# Side-chain replacements in a minibinder for cysteinyl-tRNA synthetase

Target, cysteinyl-tRNA synthetase from Actinocatenispora: MLTVIDDRSGAAMPVGEQPSRLVRLSVVPPSGGDAVRWQAVRVLLVADLARRVLEGLHGRQVRTTLVGSAEALAPAGDRLRALWIVPPDEVRAAPAGAELVVAAADPRQPGGIDLRGGVIGAGRPVLAVAPVADLDVDGADPTAVRLALLSRPRRETVAEVRLAAADRRLARWRAEVALAARQPSAPIPAPVLARIRDACDDDLDAVTLLRALDDLDGAVPAGARLETLLYVDRILALDLARGLTAG

Starting binder, 90 residues: MRVKAFQGTAEEYEANREVIAELRRLARDPRVRVLIMEESDGRVTIEVEIRDPPERLRERYGSPSSDPPPLTDEEFEEFVDELAAWLARR

The two are predicted to dock like this:
Amino acid sequence: MLTVIDDRSGAAMPVGEQPSRLVRLSVVPPSGGDAVRWQAVRVLLVADLARRVLEGLHGRQVRTTLVGSAEALAPAGDRLRALWIVPPDEVRAAPAGAELVVAAADPRQPGGIDLRGGVIGAGRPVLAVAPVADLDVDGADPTAVRLALLSRPRRETVAEVRLAAADRRLARWRAEVALAARQPSAPIPAPVLARIRDACDDDLDAVTLLRALDDLDGAVPAGARLETLLYVDRILALDLARGLTAG
Amino acid sequence: MRVKAFQGTAEEYEANREVIAELRRLARDPRVRVLIMEESDGRVTIEVEIRDPPERLRERYGSPSSDPPPLTDEEFEEFVDELAAWLARR
Repeated sequence: MLTVIDDRSGAAMPVGEQPSRLVRLSVVPPSGGDAVRWQAVRVLLVADLARRVLEGLHGRQVRTTLVGSAEALAPAGDRLRALWIVPPDEVRAAPAGAELVVAAADPRQPGGIDLRGGVIGAGRPVLAVAPVADLDVDGADPTAVRLALLSRPRRETVAEVRLAAADRRLARWRAEVALAARQPSAPIPAPVLARIRDACDDDLDAVTLLRALDDLDGAVPAGARLETLLYVDRILALDLARGLTAG
Repeated sequence: MRVKAFQGTAEEYEANREVIAELRRLARDPRVRVLIMEESDGRVTIEVEIRDPPERLRERYGSPSSDPPPLTDEEFEEFVDELAAWLARR
């Protein structure tokens, strides 16, 4: 079960305890400023990660509400699509009841979180996503930008991204997928799967999840490495199978 | 749409290797995603996710449950055949 740390109280809280119910996710991008465009993208990216964990790992039906204006975010639309961020299911002007809220950290706001004046019940976890500076990503592969942002804990301000390092990690994993696809598929080993699920379920710990991919070695059969990379890619959305669709 | 296409022992998985290989080839189409994993009890589970499935596939294999029962071996082979036929029309 997904457990997150509520950034208002510091308490660990489960998400989606009722398996037969729709999980409602509310996404609250920051309310102003040019610099918040990247923070808005990051808020949406963290919400997209949460959705992918709930849907892909836990088989939950998730409905995502964007709080704000679709017009205000329109300038980022091409960027969001390039980053593989699924658009919200609906847009509302004000926060609505949700089982999970993903919002922007903003020290100028009461409680350090920009909820756009909304009131969220104390039993509802709120994730605060730290600011991102204006990034120069001109010419970069959007999936490398996505990886670089996911490589940082959500509470950590992002002043810069290491795109060359992200490119090298992606190239390595994509090459592994292409090579391993030449072998028969084999199931993800239970200990490997447990490590992946535990990282996802522990406050959306993408850093630990990415390390689990880096730690795959030759003791794991090639077909199982393939299945592992493809499974994690459902959650991280890094287009690791890019070379397979070409071939 | 999500389908628990297979769940069984490692021995039963090996007995279905040709069907599984075909399913993996079909997953080159971006509308089809396949997850093959070992459960903690040692059973192997195969889940298939299909984006924008035709009504017939959705009606026959769709489930509102987050944890539907797996297909039988016969249903699994039929499912892969029907999926292949649908994808070949495009």

The target site combines a proline-rich loop, Pro184 to Pro189, with helices bearing hydrophobic residues (Leu193, Leu230, Tyr231, Leu244) and charged ones (Glu227, Arg234). All structures here are modeled, and the binding effects estimated from them have not been tested experimentally.

Each variant is made from and compared with the baseline, the best design so far, which is initially the starting binder.

## Arginine 24 to asparagine

Arg24, in the binder's first helix, forms a salt bridge with target Glu227. What happens with asparagine there?

Prediction: Predicted binding is much weaker, and the binder has no reliable placement. Short, neutral asparagine probably cannot replace the charge pairing.

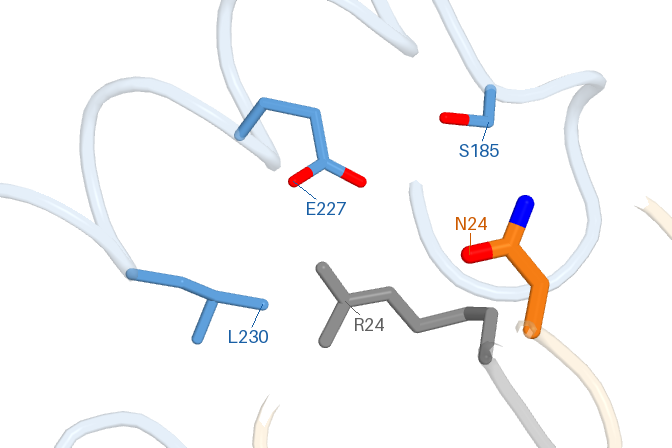
Arginine 24 (gray) to asparagine (orange), with target Ser185, Glu227 and Leu230 in blue. Each close-up shows one of several predicted models, with close polar atoms joined by dashes; the text follows the consensus of the predictions, so the two can differ.

## Glutamate 49 to glutamine

Glu49, on the binder's third strand, makes a salt bridge with target Arg234. How does its neutral counterpart fare?

Prediction: Predicted affinity is lower. Gln49 only grazes target Glu55, Gly56 and Gly59, while binder Arg2 leaves the vicinity of target Arg234 and contacts Gly59. Removing a negative charge near these arginines may explain the cost.

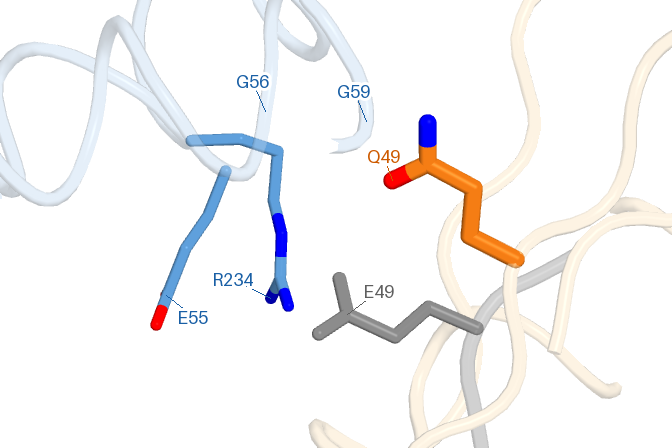
Glutamate 49 to glutamine, with target Glu55, Gly56, Gly59 and Arg234.

## Glutamate 38 to leucine

On the binder's second strand, Glu38 pairs backbone to backbone with target Ile188, touches Pro189 and Ala190, and hydrogen-bonds to the Ala190 backbone. What does leucine do?

Prediction: The replacement is predicted to be damaging. Only the Ile188 pairing survives, probably because a hydrocarbon side chain cannot hydrogen-bond to Ala190.

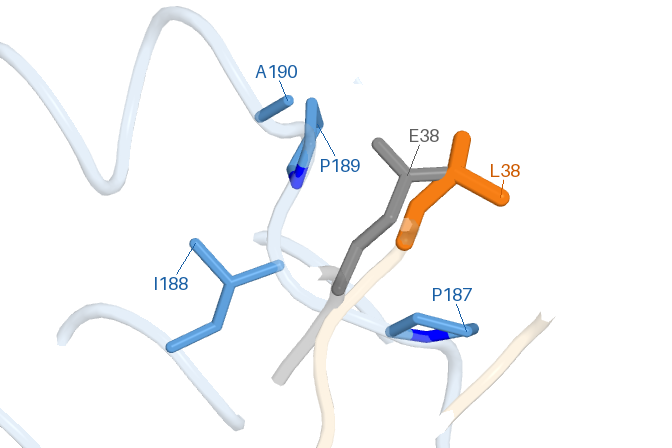
Glutamate 38 to leucine, with target Pro187 through Ala190.

## Arginine 24 to tryptophan

How does a large aromatic ring compare with binder Arg24 and its salt bridge to target Glu227?

Prediction: Predicted affinity is far lower. No dependable complex emerges, suggesting that bulk is no substitute for positive charge.

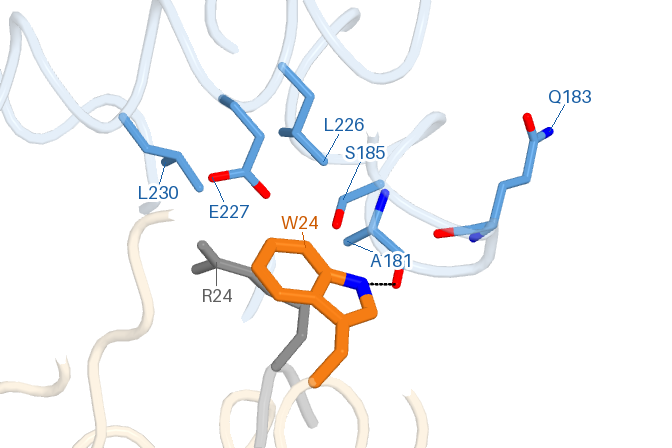
Arginine 24 to tryptophan, with target residues including Ser185, Glu227 and Leu230.

## Arginine 24 to lysine

Binder Arg24 meets target Glu227 with a guanidinium group. What if lysine's amine takes its place?

Prediction: Predicted binding is weaker. Lys24 keeps the salt bridge and touches target Ser185. Charge seems to limit the damage, but arginine's broader, longer-reaching group may fit better.

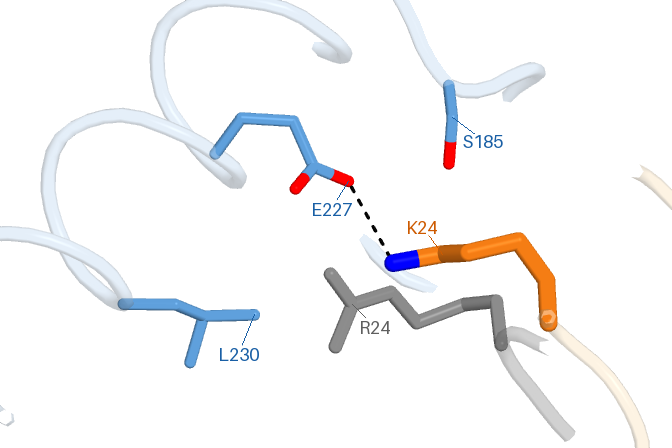
Arginine 24 to lysine, with target Ser185, Glu227 and Leu230.

## Isoleucine 36 to lysine

Ile36, on the binder's second strand, rests against target Pro187 and Glu227 and shares a backbone hydrogen bond with Ile188. How does lysine fare?

Prediction: It is predicted to be severely damaging, leaving the binder's position uncertain. Despite the nearby Glu227, a charge may be costly to bury here.

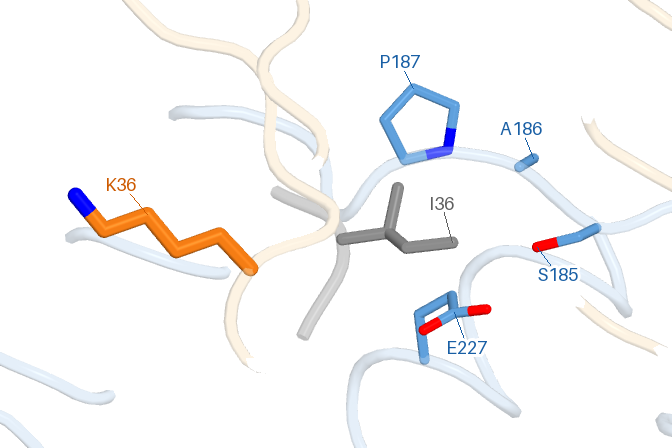
Isoleucine 36 to lysine, with target Ser185, Ala186, Pro187 and Glu227.

## Isoleucine 36 to alanine

What follows when binder Ile36, lying against target Pro187 and Glu227, is trimmed to alanine?

Prediction: Much weaker binding is predicted, without a convincing docked arrangement. A methyl group probably leaves this space underfilled.

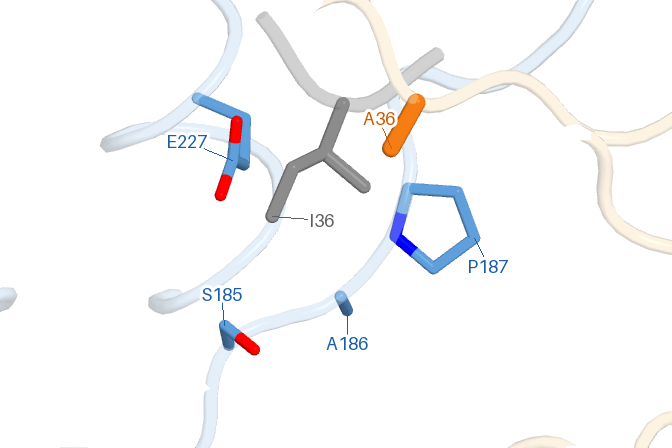
Isoleucine 36 to alanine, with target Ser185, Ala186, Pro187 and Glu227.

## Isoleucine 36 to threonine

Threonine branches like binder Ile36 but is smaller and polar. How does it do against target Pro187 and Glu227?

Prediction: Predicted affinity is far lower, and the complex cannot be placed reliably. Branching alone seems insufficient, perhaps because threonine lacks reach.

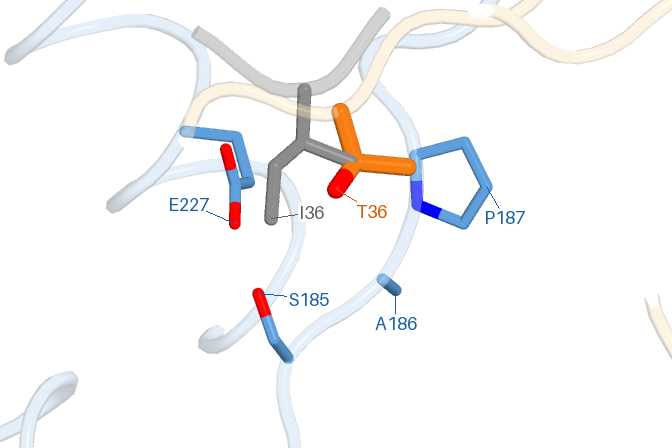
Isoleucine 36 to threonine, with target Ser185, Ala186, Pro187 and Glu227.

## Glutamate 38 to proline

Binder Glu38 hydrogen-bonds to the target backbone at Ile188 and Ala190. What is proline's effect?

Prediction: Predicted binding is much weaker, with no trustworthy bound structure. Proline lacks a backbone NH and likely disrupts the pairing with Ile188.

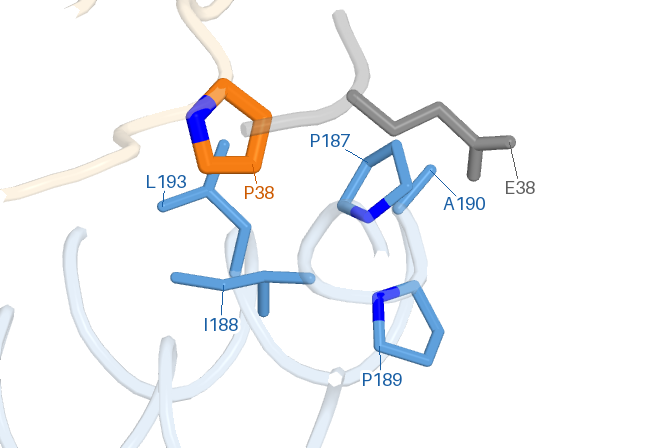
Glutamate 38 to proline, with target Pro187 through Ala190 and Leu193.

## Isoleucine 36 to tryptophan

What if binder Ile36 gives way to tryptophan, offering target Pro187 and Glu227 a larger surface?

Prediction: This is predicted to be highly damaging. The binding mode becomes unclear, possibly because the rigid rings crowd the neighboring backbone pairing.

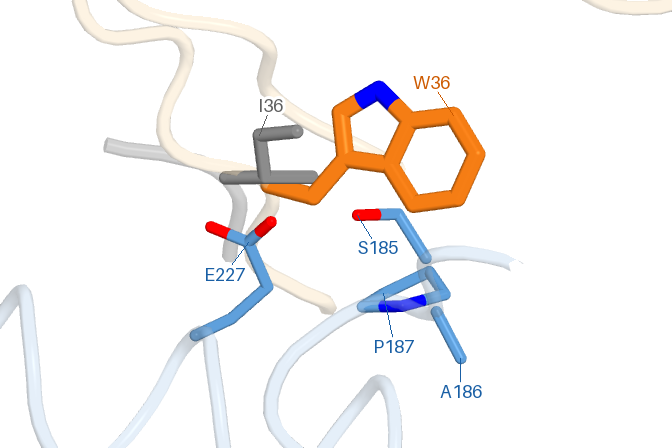
Isoleucine 36 to tryptophan, with target Ser185, Ala186, Pro187 and Glu227.

## Valine 44 to methionine

Val44, on the binder's third strand, sits against target Pro187. How does the longer, flexible methionine compare?

Prediction: Predicted affinity is much lower, and no reliable placement is found. The space beside Pro187 may need a compact side chain.

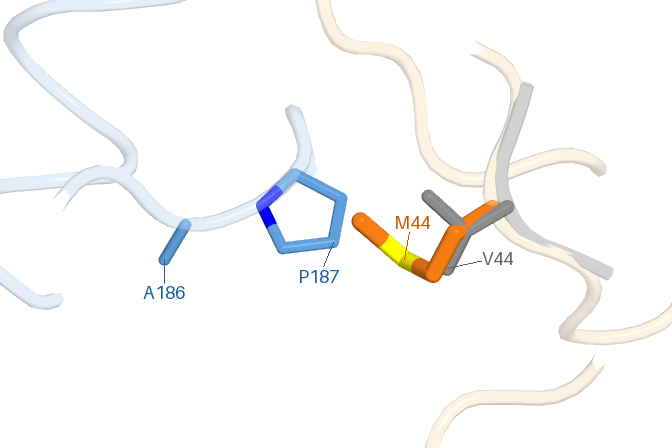
Valine 44 to methionine, overlaid on the baseline's pose, with target Ala186 and Pro187.

## Serine 40 to proline

Ser40, in a binder loop, only brushes target Ala190. What does proline do here?

Prediction: Predicted binding is much stronger, and this variant becomes the baseline. Pro40 also just brushes Ala190. Binder Arg2 is no longer near the like-charged target Arg234, and binder Glu49 loses its salt bridge to that residue, so the bridge appears dispensable. These contacts do not readily explain the gain; proline may stiffen the loop following the binding strand.

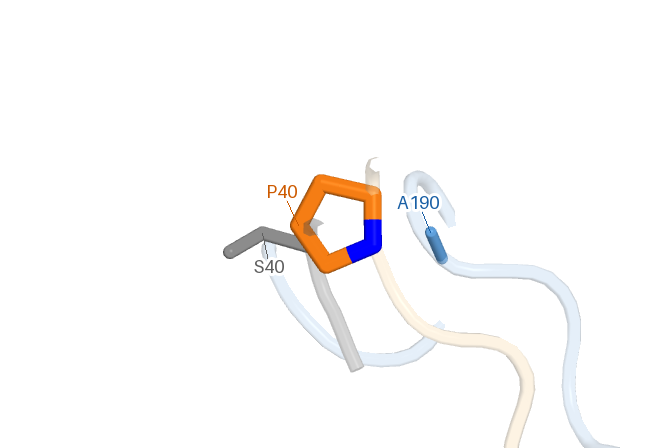
Serine 40 to proline, with target Ala190.

## Arginine 28 to leucine

Arg28, in the binder's first helix, makes glancing contact with target Leu244. How does leucine fare?

Prediction: Predicted affinity is higher, so Leu28 joins Pro40 in the baseline. It settles against Leu244, which likely prefers a hydrophobic neighbor to a charged one.

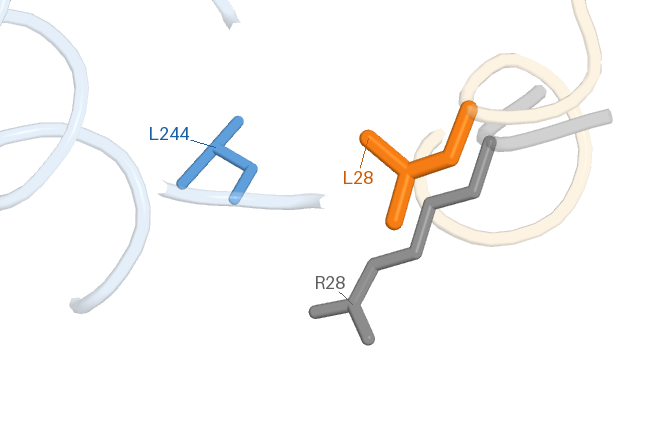
Arginine 28 to leucine, with target Leu244.

## Aspartate 67 to serine

Asp67 lies in a binder loop with no consistent target contact. What changes with serine?

Prediction: The replacement is predicted to be tolerated, with about equal binding, and is not carried forward. Ser67 makes no lasting contact either, which probably explains the indifference.

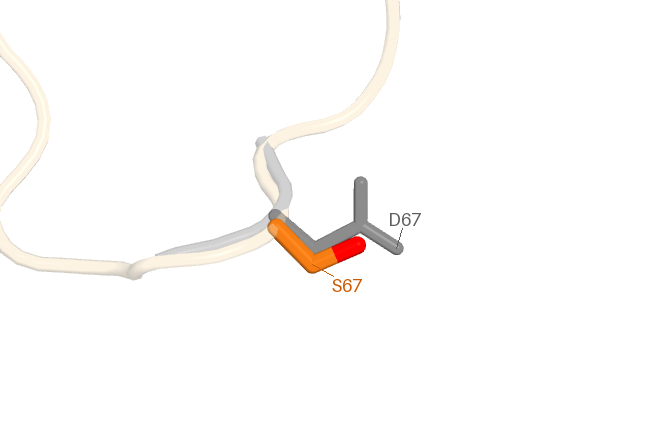
Aspartate 67 to serine, with no target residue near enough to show.

## Glutamate 38 to tyrosine

In the current baseline, Glu38 touches target Pro189 and hydrogen-bonds to the Ile188 and Ala190 backbone. How does tyrosine compare?

Prediction: Predicted binding is far weaker. Tyr38 keeps the Ile188 pairing and meets target Pro187, but loses Pro189 and Ala190. The new packing apparently cannot repay those losses.

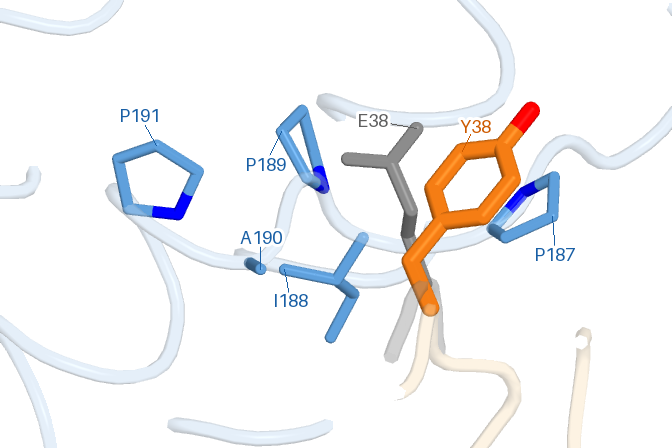
Glutamate 38 to tyrosine, with target Pro187 through Pro191.

## Isoleucine 36 to glutamine

Binder Ile36 still contacts target Pro187 and Glu227 and pairs with Ile188. What happens with glutamine?

Prediction: Predicted affinity is about unchanged, and the baseline keeps isoleucine. Gln36 preserves these contacts and adds a hydrogen bond to Glu227, while binder Arg2 again approaches target Arg234. An uncharged, medium-sized chain may fill the space, with the new bond offsetting its polarity. This baseline could also be more forgiving, since the earlier position 36 variants lacked Pro40 and Leu28.

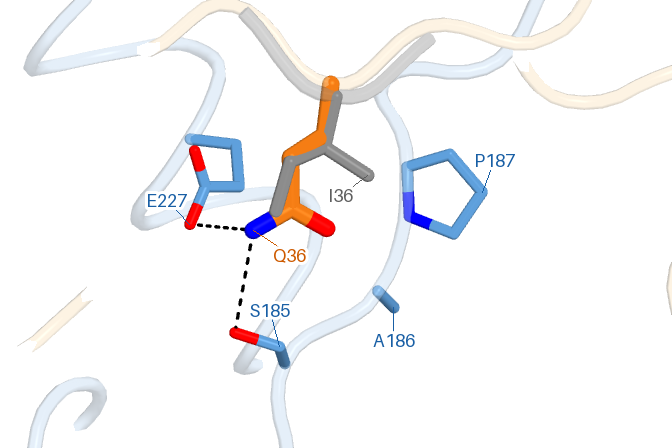
Isoleucine 36 to glutamine, with target Ser185, Ala186, Pro187 and Glu227.

## Glutamate 38 to lysine

What does reversing the charge of binder Glu38 do, given its contacts with target Ile188, Pro189 and Ala190?

Prediction: The reversal is predicted to be very damaging. Only the Ile188 backbone pairing remains, probably because lysine's charged amine cannot accept a hydrogen bond from Ala190.

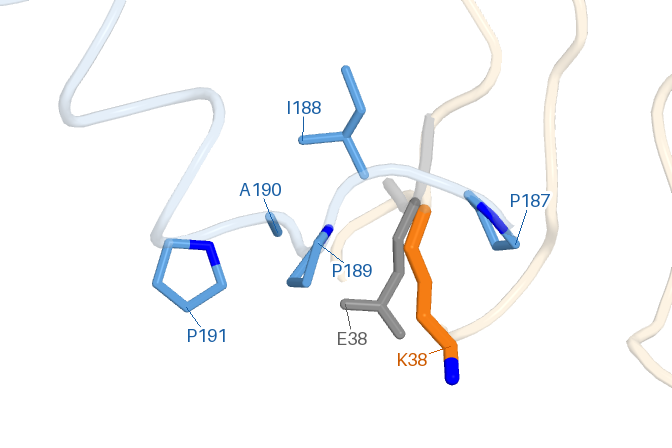
Glutamate 38 to lysine, with target Pro187 through Pro191.

## What the target wants from a binder

The best design combines serine 40 to proline with arginine 28 to leucine. Its interface is modeled confidently, and its predicted binding is much stronger than the starting binder's.

Final binder: MRVKAFQGTAEEYEANREVIAELRRLALDPRVRVLIMEEPDGRVTIEVEIRDPPERLRERYGSPSSDPPPLTDEEFEEFVDELAAWLARR

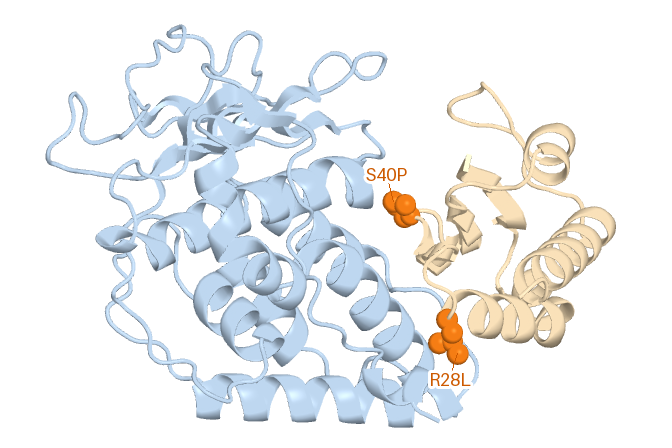
The final complex, target pale blue and binder pale orange, with binder Leu28 and Pro40 side chains as orange spheres.

The predictions favor a binder strand whose positions 36 and 38 pair with the backbone of target Ile188. Position 36 suits an uncharged, medium-sized residue: isoleucine, or glutamine in the final background. Position 38 favors glutamate, which reaches the target's Ala190 backbone. Nearby, valine suits position 44 against target Pro187, and proline suits loop position 40.

On the binder helix, the predictions favor arginine at 24, against target Glu227 and Leu230, and leucine at 28, against target Leu244. Binder Tyr13, Arg33, Leu35 and Met37 also touch the target, but their preferences are unexplored.

The replacements to avoid, by these predictions, are those that remove binder Arg24 or Glu38, put proline in the paired strand or methionine at 44, or make position 36 small, very bulky or positively charged.